# Designing a nanobody against a RelE/ParE family toxin

The target is a type II toxin-antitoxin system RelE/ParE family toxin from Rhodospirillaceae.

Target sequence: MNVRWTRRAEADLTDQCDHIAKEDPALAARIGADIFATVEGLSDFPFRGRAGRVDGTRELVLAGLPWIAVYAVTDSTVIILRLLHGAQTYPGEEA

Starting nanobody, numbered sequentially rather than by an antibody scheme: DVQLVESGGGLVQPGGSLRLSCAASESTFSDYPWAWYRQGPGEQRELVAVIFTSGFILYADSVKGRFTISRDNAKNMVYLLMSNLRPEDTAVYYCNRRSSGPWGQGTQVTVSS

The predicted pose of the binder on its target:
């Protein structure tokens, strides 16, 4: 399947990587690459994530990392909607 | 139905530079992140760099500061400018928008004295 990233999802990744890079640029590079590779793996296993808290979405917990990828699956495409850190508020979560 | 043609590889001395090119035959080129991967002798294919549609770029830690990825959406081209090359950069280099393939033939880069 194809994998597309929304501009919001790209911004989420950028913000997370930039935040980490303030303290540890090498770690930011490794984590960014790990997130990208894990999310791109949804092209082979699009239903690997759990049903999301928002209808029509799925959530992939990024193993060993405190991040969740929120995505949708169409007939031919996985659309990456958000990349959220575990401490961030998401619809349906308590503040 | 995507055809990928990598070029620009060659034999170069340590400290040298090469510019790799990737021609992608697809009408939706601009809709996707594009990446360079490499596979050394007896090794698994590894991510080198990725450039997103927004222009955001990720580099593998081992190449950061030495390699520059870029894209030209009008020409459906992805580039990798490699400088200060080291023997450990020796590999076949591949471009793709999918981590699972299908893959092109790649372009061989050999860094040797």

All structures and outcomes here are computed predictions, and none has been confirmed by experiment.

## CDR1 and CDR2

Where does the Y32I/P33R variant land relative to the starting design? Far below it in predicted binding. In CDR1, Tyr32 lies against the target's Asn2, Val3 and Arg4, while isoleucine finds no steady partner. Arg33 trades proline's contact with target Trp5 for Phe36 and a salt bridge to Glu40, which apparently cannot offset the losses.

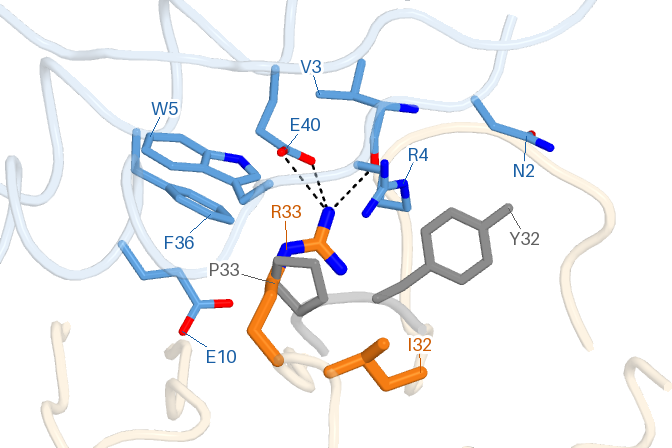
Y32I/P33R near target Arg4, Trp5, Phe36 and Glu40, with old side chains gray, new ones orange and target residues blue. Dashes in these pictures mark polar contacts in a single prediction; the text counts only contacts that most of the models share.

S54A/L58G/Y59L: keep or toss? Keep; predicted binding improves, and this becomes the best design so far. In CDR2, Ala54 gives up serine's contact with target Arg7 and side-chain hydrogen bond to Glu10, but retains the backbone bond. Gly58 sheds the leucine that rested on target Gly32. Leu59 settles against target Ala29, which tyrosine only grazed, and bonds to it backbone to backbone. Less bulk may let the chains approach, though no swap is isolated.

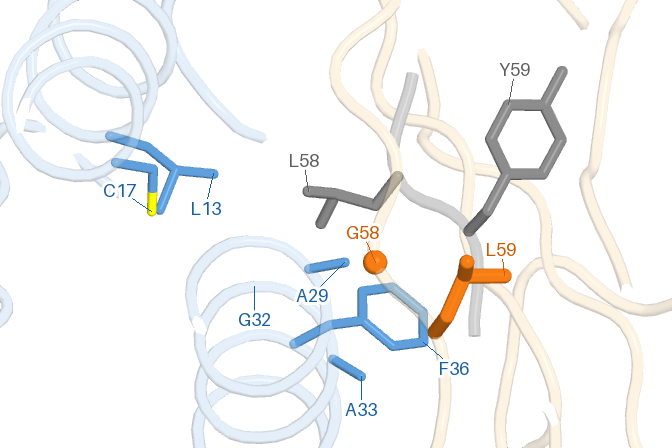
L58G/Y59L beside target Ala29, Gly32 and Ala33.

Does I57T/R98K loosen the binder's hold? Yes, the modelled hold is reduced. Position 57 in CDR2 only brushes target Ala29 either way. In CDR3, Lys98 still touches target Asn2 but lacks arginine's hydrogen bond. Binder Ala54 also loses its bond to target Glu10, so the cost may be spread out.

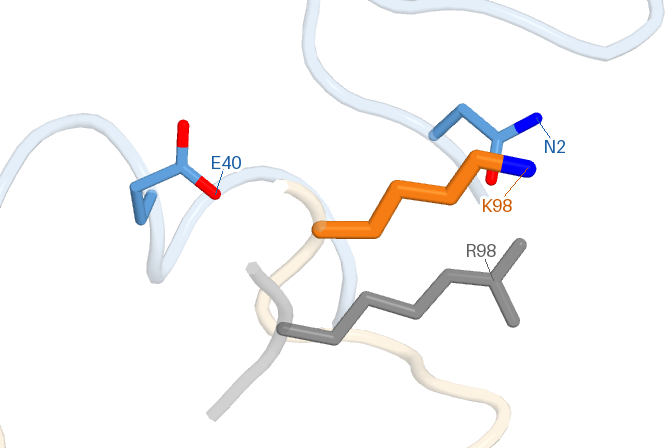
R98K with target Asn2 and Glu40.

Does F52D/S99V make the binder less effective? Yes, far less in the prediction, which yields no reliable docking. Phe52 in CDR2 nestles among the target's Trp5, Glu10, Leu13 and Phe36, where aspartate would put a charge beside both greasy side chains and another acid. Ser99 in CDR3 has a backbone hydrogen bond to target Glu40, so that swap could matter too.

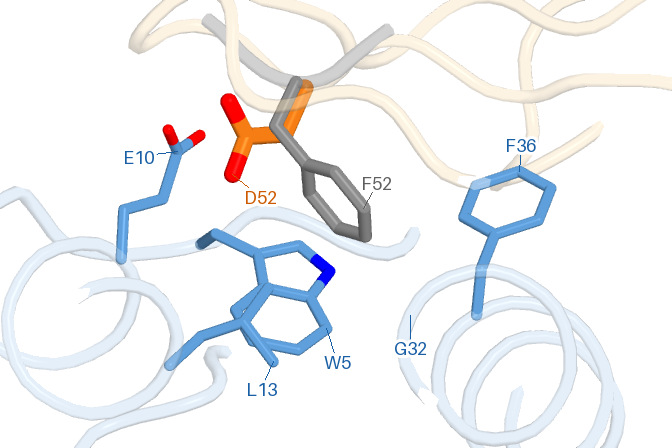
F52D, laid onto the earlier design's pose, among target Trp5, Glu10, Leu13 and Phe36.

## CDR2 along the target's helices

Where does A54S/F56L/I57T land relative to the best design so far? Below it, as computed. Ser54 hydrogen-bonds to target Thr14 in place of alanine's backbone bond to Glu10. Leu56 keeps target Leu13 and Cys17 but misses Gly32, which phenylalanine's ring reaches. Thr57 again merely grazes target Ala29, yet its presence in both weaker variants makes it a suspect.

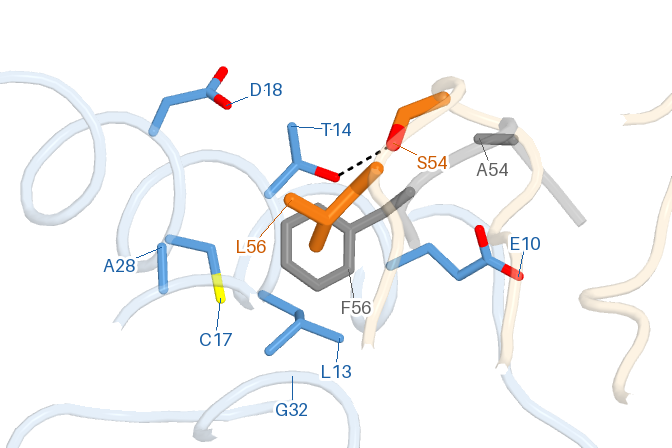
A54S/F56L near target Glu10, Leu13, Thr14, Cys17 and Gly32.

Is F52V/T53V/L59K one to keep or toss? Toss; predicted binding falls sharply and the placement becomes uncertain. Val52 is probably too short to span target Leu13 and Phe36. Val53 lacks the hydroxyl that threonine offers target Glu10, and Lys59 brings a charge to where leucine meets target Ala29. Any of these could contribute.

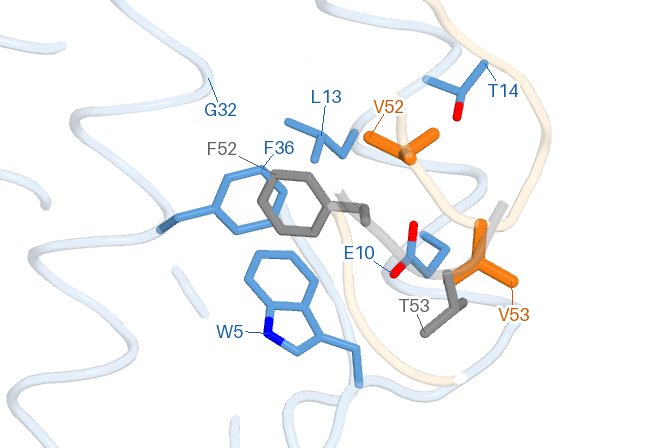
F52V/T53V near target Trp5, Glu10, Leu13 and Phe36.

Does T53I/G58L/L59Y weaken the hold on the target? Yes, the predicted hold is much weaker, and the binder shifts. Ile53 retains only the backbone bond to target Glu10. With the starting residues back, Leu58 again rests on target Gly32 and Tyr59 loses the backbone bond to Ala29. This fits the idea that bulk here props the chains apart, though the lost hydroxyl may share the blame.

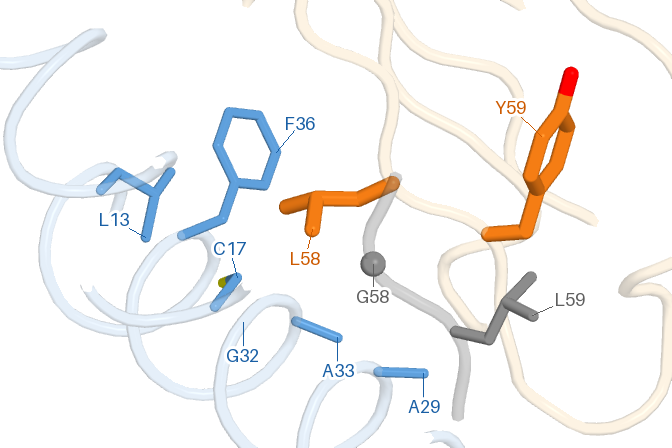
G58L/L59Y against target Ala29, Gly32 and Ala33.

Does Y32L/F56I leave the binder less effective? Yes, less effective in the model. Leu32 drops tyrosine's hydrogen bond and packing with target Arg4. Ile56 keeps target Leu13 and Cys17 and adds Thr14 but, like leucine, misses Gly32. A flat ring may suit this helix surface better, since glycine leaves its backbone exposed.

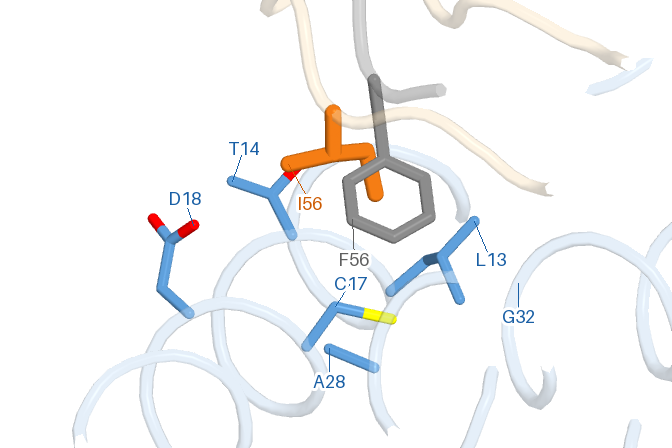
F56I near target Leu13, Thr14, Cys17 and Gly32.

## The polar contacts

How does T53N/L59M rank against the best design so far? On par in predicted binding, so it is not carried forward. Asn53 keeps the backbone bond to target Glu10 while losing threonine's other contacts there, and Met59 keeps the backbone bond to target Ala29. Those main-chain links may matter more than the exact side chains.

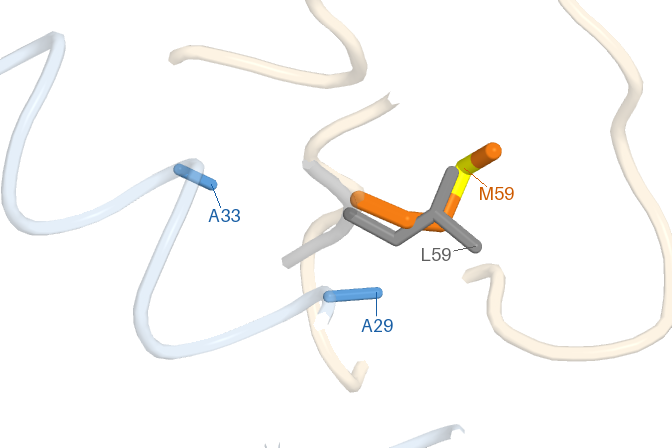
L59M beside target Ala29 and Ala33.

T53K/R97T: keep or toss? Toss; computed binding is far worse. Lys53 retains the backbone bond to target Glu10 but brings its positive charge near Arg7, a likely repulsion. In CDR3, Thr97 also gives up arginine's hydrogen bond to target Asn2.

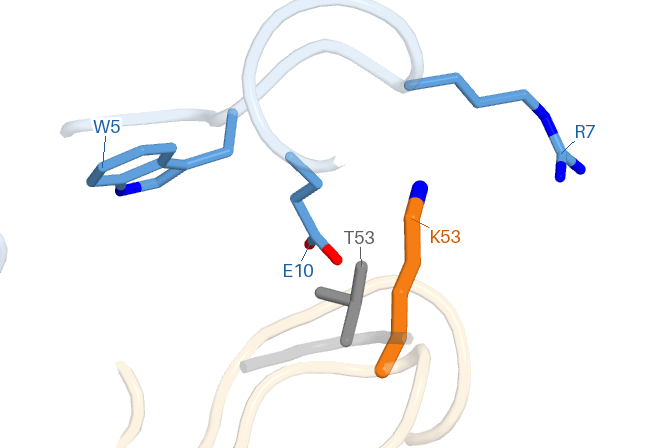
T53K near target Trp5, Arg7 and Glu10.

Does D31N/S99D reduce the binder's grip? Yes, the predicted grip is greatly reduced, with no dependable binding position. Asn31 in CDR1 removes the charge behind aspartate's salt bridge to target Arg4. Asp99 would set an acid beside target Glu40, serine's partner. Both swaps plausibly spoil the match of charges.

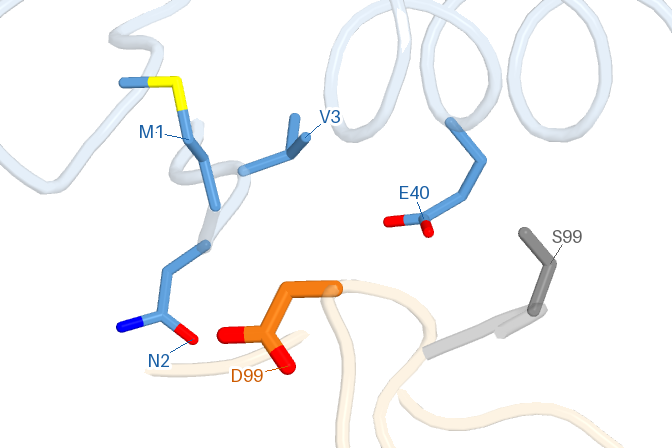
S99D, laid onto the earlier design's pose, near target Asn2 and Glu40.

## The surface around target Leu13 and Gly32

Does F52V/F56L/I57Y render the binder less effective? Yes, far less by prediction, and no convincing complex forms. Both CDR2 rings that touch target Leu13 give way to smaller side chains, while a bulky tyrosine replaces an isoleucine that hardly meets the target. Lost hydrophobic contact is a likely cause.

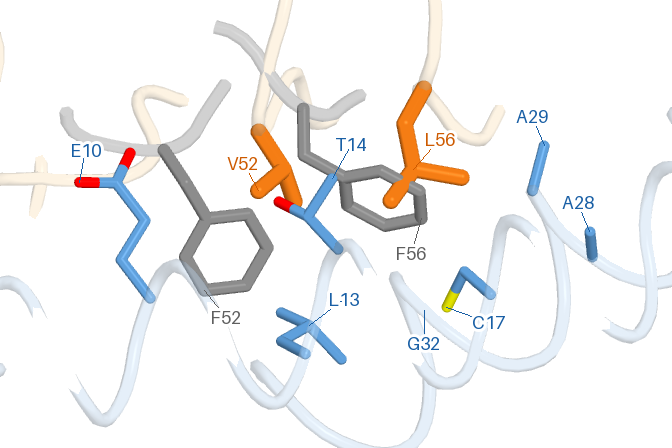
F52V/F56L near target Glu10, Leu13, Cys17 and Gly32.

Where does F52V/R98K land relative to the best design so far? Far below it in the model, again without a trustworthy placement. Lys98 allowed a docked complex earlier, despite losing the bond to target Asn2. Suspicion therefore falls on Val52, which probably underfills the space between target Leu13 and Phe36.

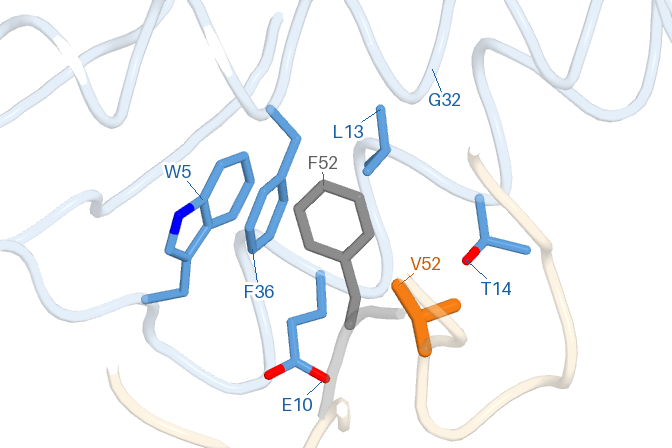
F52V among target Trp5, Glu10, Leu13 and Phe36.

Should we keep or toss T28Y/G58Y? Toss; predicted binding worsens greatly and the docking is unresolved. Binder Thr28 in CDR1 has no steady target contact, whereas Gly58 sits just off the target's Ala29, Gly32 and Ala33. A tyrosine there would probably collide with the helix.

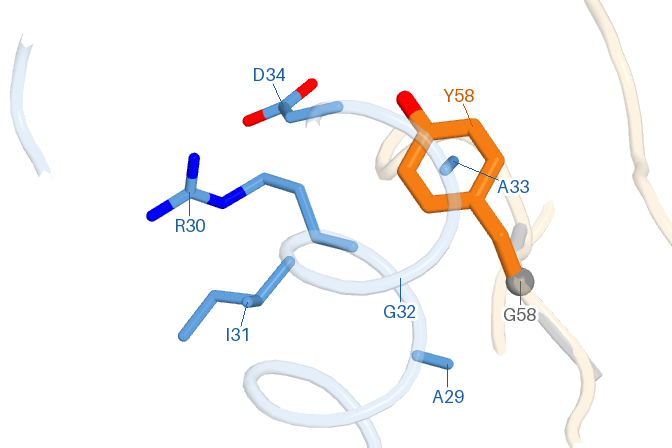
G58Y, laid onto the earlier design's pose, beside target Ala29, Gly32 and Ala33.

Does Y32H/F52L loosen the hold? No, the predicted hold becomes firmer, making this the best design so far. His32 lets go of target Arg4, so that contact appears dispensable. Leu52 leaves target Trp5 but keeps Glu10, Leu13 and Phe36, perhaps because it reaches farther than valine. Binder Asp31 gains a salt bridge to target Arg7, and Pro33 gains contact with Glu10. These gains may explain the result, but neither swap can be credited alone.

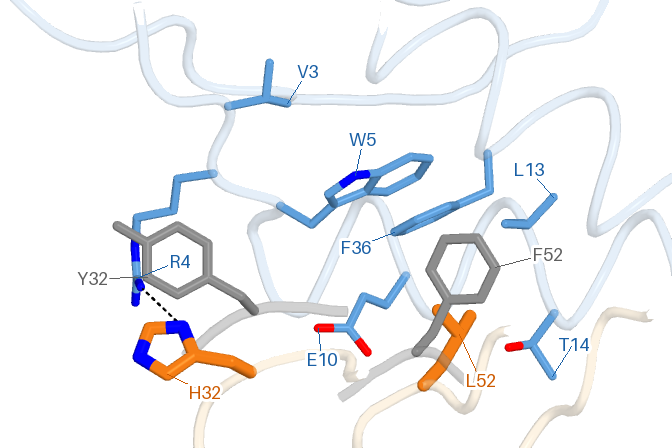
Y32H/F52L near target Arg4, Trp5, Glu10, Leu13 and Phe36.

## Around target Phe36 and Glu40

Does A35W/V50L/R98T make the binder less effective? Yes, far less as modelled, with no reliable complex. Ala35 in CDR1 skims target Phe36 and Val50 in CDR2 rests against it, so enlarging both probably crowds the ring. Thr98 also shortens a side chain that reaches target Asn2.

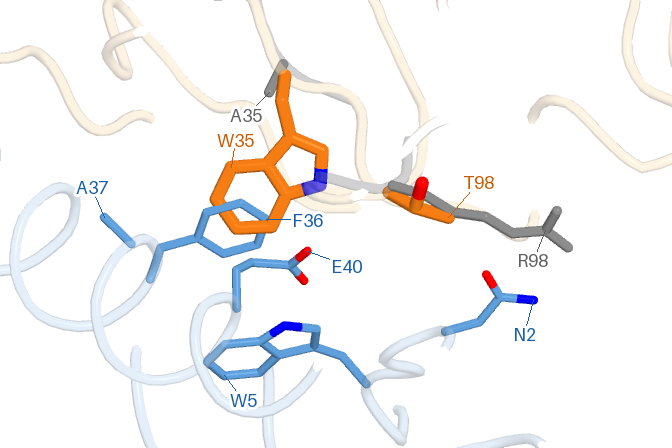
A35W/R98T, laid onto the earlier design's pose, near target Asn2, Phe36 and Glu40.

Where does L52T/F56Y stand against the best design so far? Far below it in predicted binding, and its placement is uncertain. Thr52 is short like valine and also polar, a likely mismatch for target Leu13 and Phe36. Tyr56 adds a hydroxyl to the ring lying on target Thr14, Cys17 and Gly32, with an effect that cannot be separated.

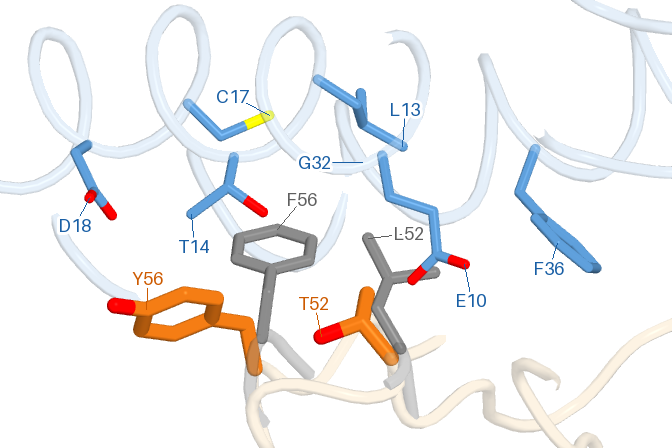
L52T/F56Y, laid onto the earlier design's pose, near target Leu13, Cys17, Gly32 and Phe36.

H32Y/L52F/S99P: keep or toss? Toss; predicted binding is far worse, with no credible docking. The first two swaps restore an earlier design that docked well, which singles out Pro99. Ser99 now hydrogen-bonds to both the backbone and side chain of target Glu40. Proline has neither a hydroxyl nor a backbone NH, and may also distort CDR3.

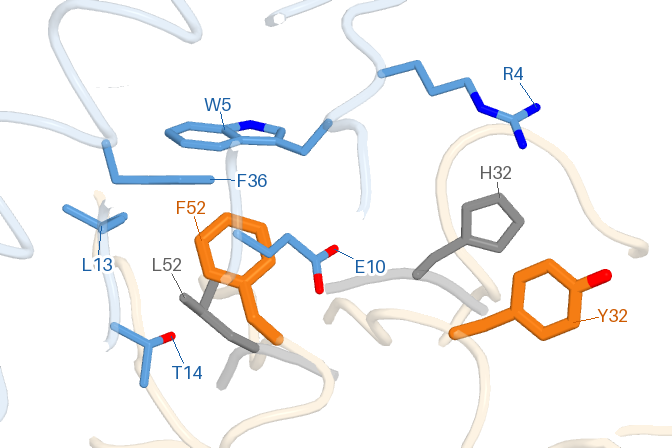
H32Y/L52F near target Arg4, Trp5, Leu13 and Phe36.

## What this target wants

The best design overall carries Y32H/F52L/S54A/L58G/Y59L and is predicted to bind far better than the start.

Final sequence: DVQLVESGGGLVQPGGSLRLSCAASESTFSDHPWAWYRQGPGEQRELVAVILTAGFIGLADSVKGRFTISRDNAKNMVYLLMSNLRPEDTAVYYCNRRSSGPWGQGTQVTVSS

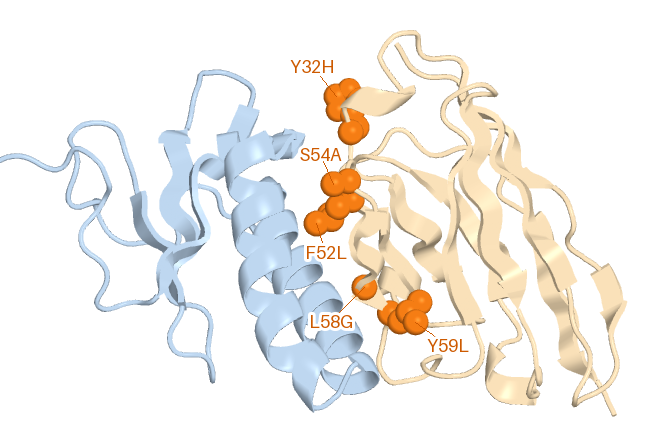
The whole final complex, with the target pale blue, the binder pale orange and side chains that differ from the start as orange spheres.

The predictions favor a hydrophobic center, with binder Pro33, framework Leu47, Val50 and Leu52 surrounding target Phe36. Position 52 suits leucine or phenylalanine, and Phe56 covers target Thr14, Cys17 and Gly32. Glycine at 58 seems to leave room for leucine or methionine at 59 to form a backbone bond with target Ala29.

Around that center, they favor small polar residues: threonine or asparagine at 53 for target Glu10, and serine at 99 for Glu40. Binder Asp31 and framework Asp61 pair with target Arg7 and Arg30, while Arg98 and Ser100 meet target Asn2.

The predictions argue against short or polar side chains at 52, losing the ring at 56, bulk at 35, 50 or 58, a positive charge at 53, and replacing Ser99, especially with proline. Most of these warnings are inferences from swaps made in combination.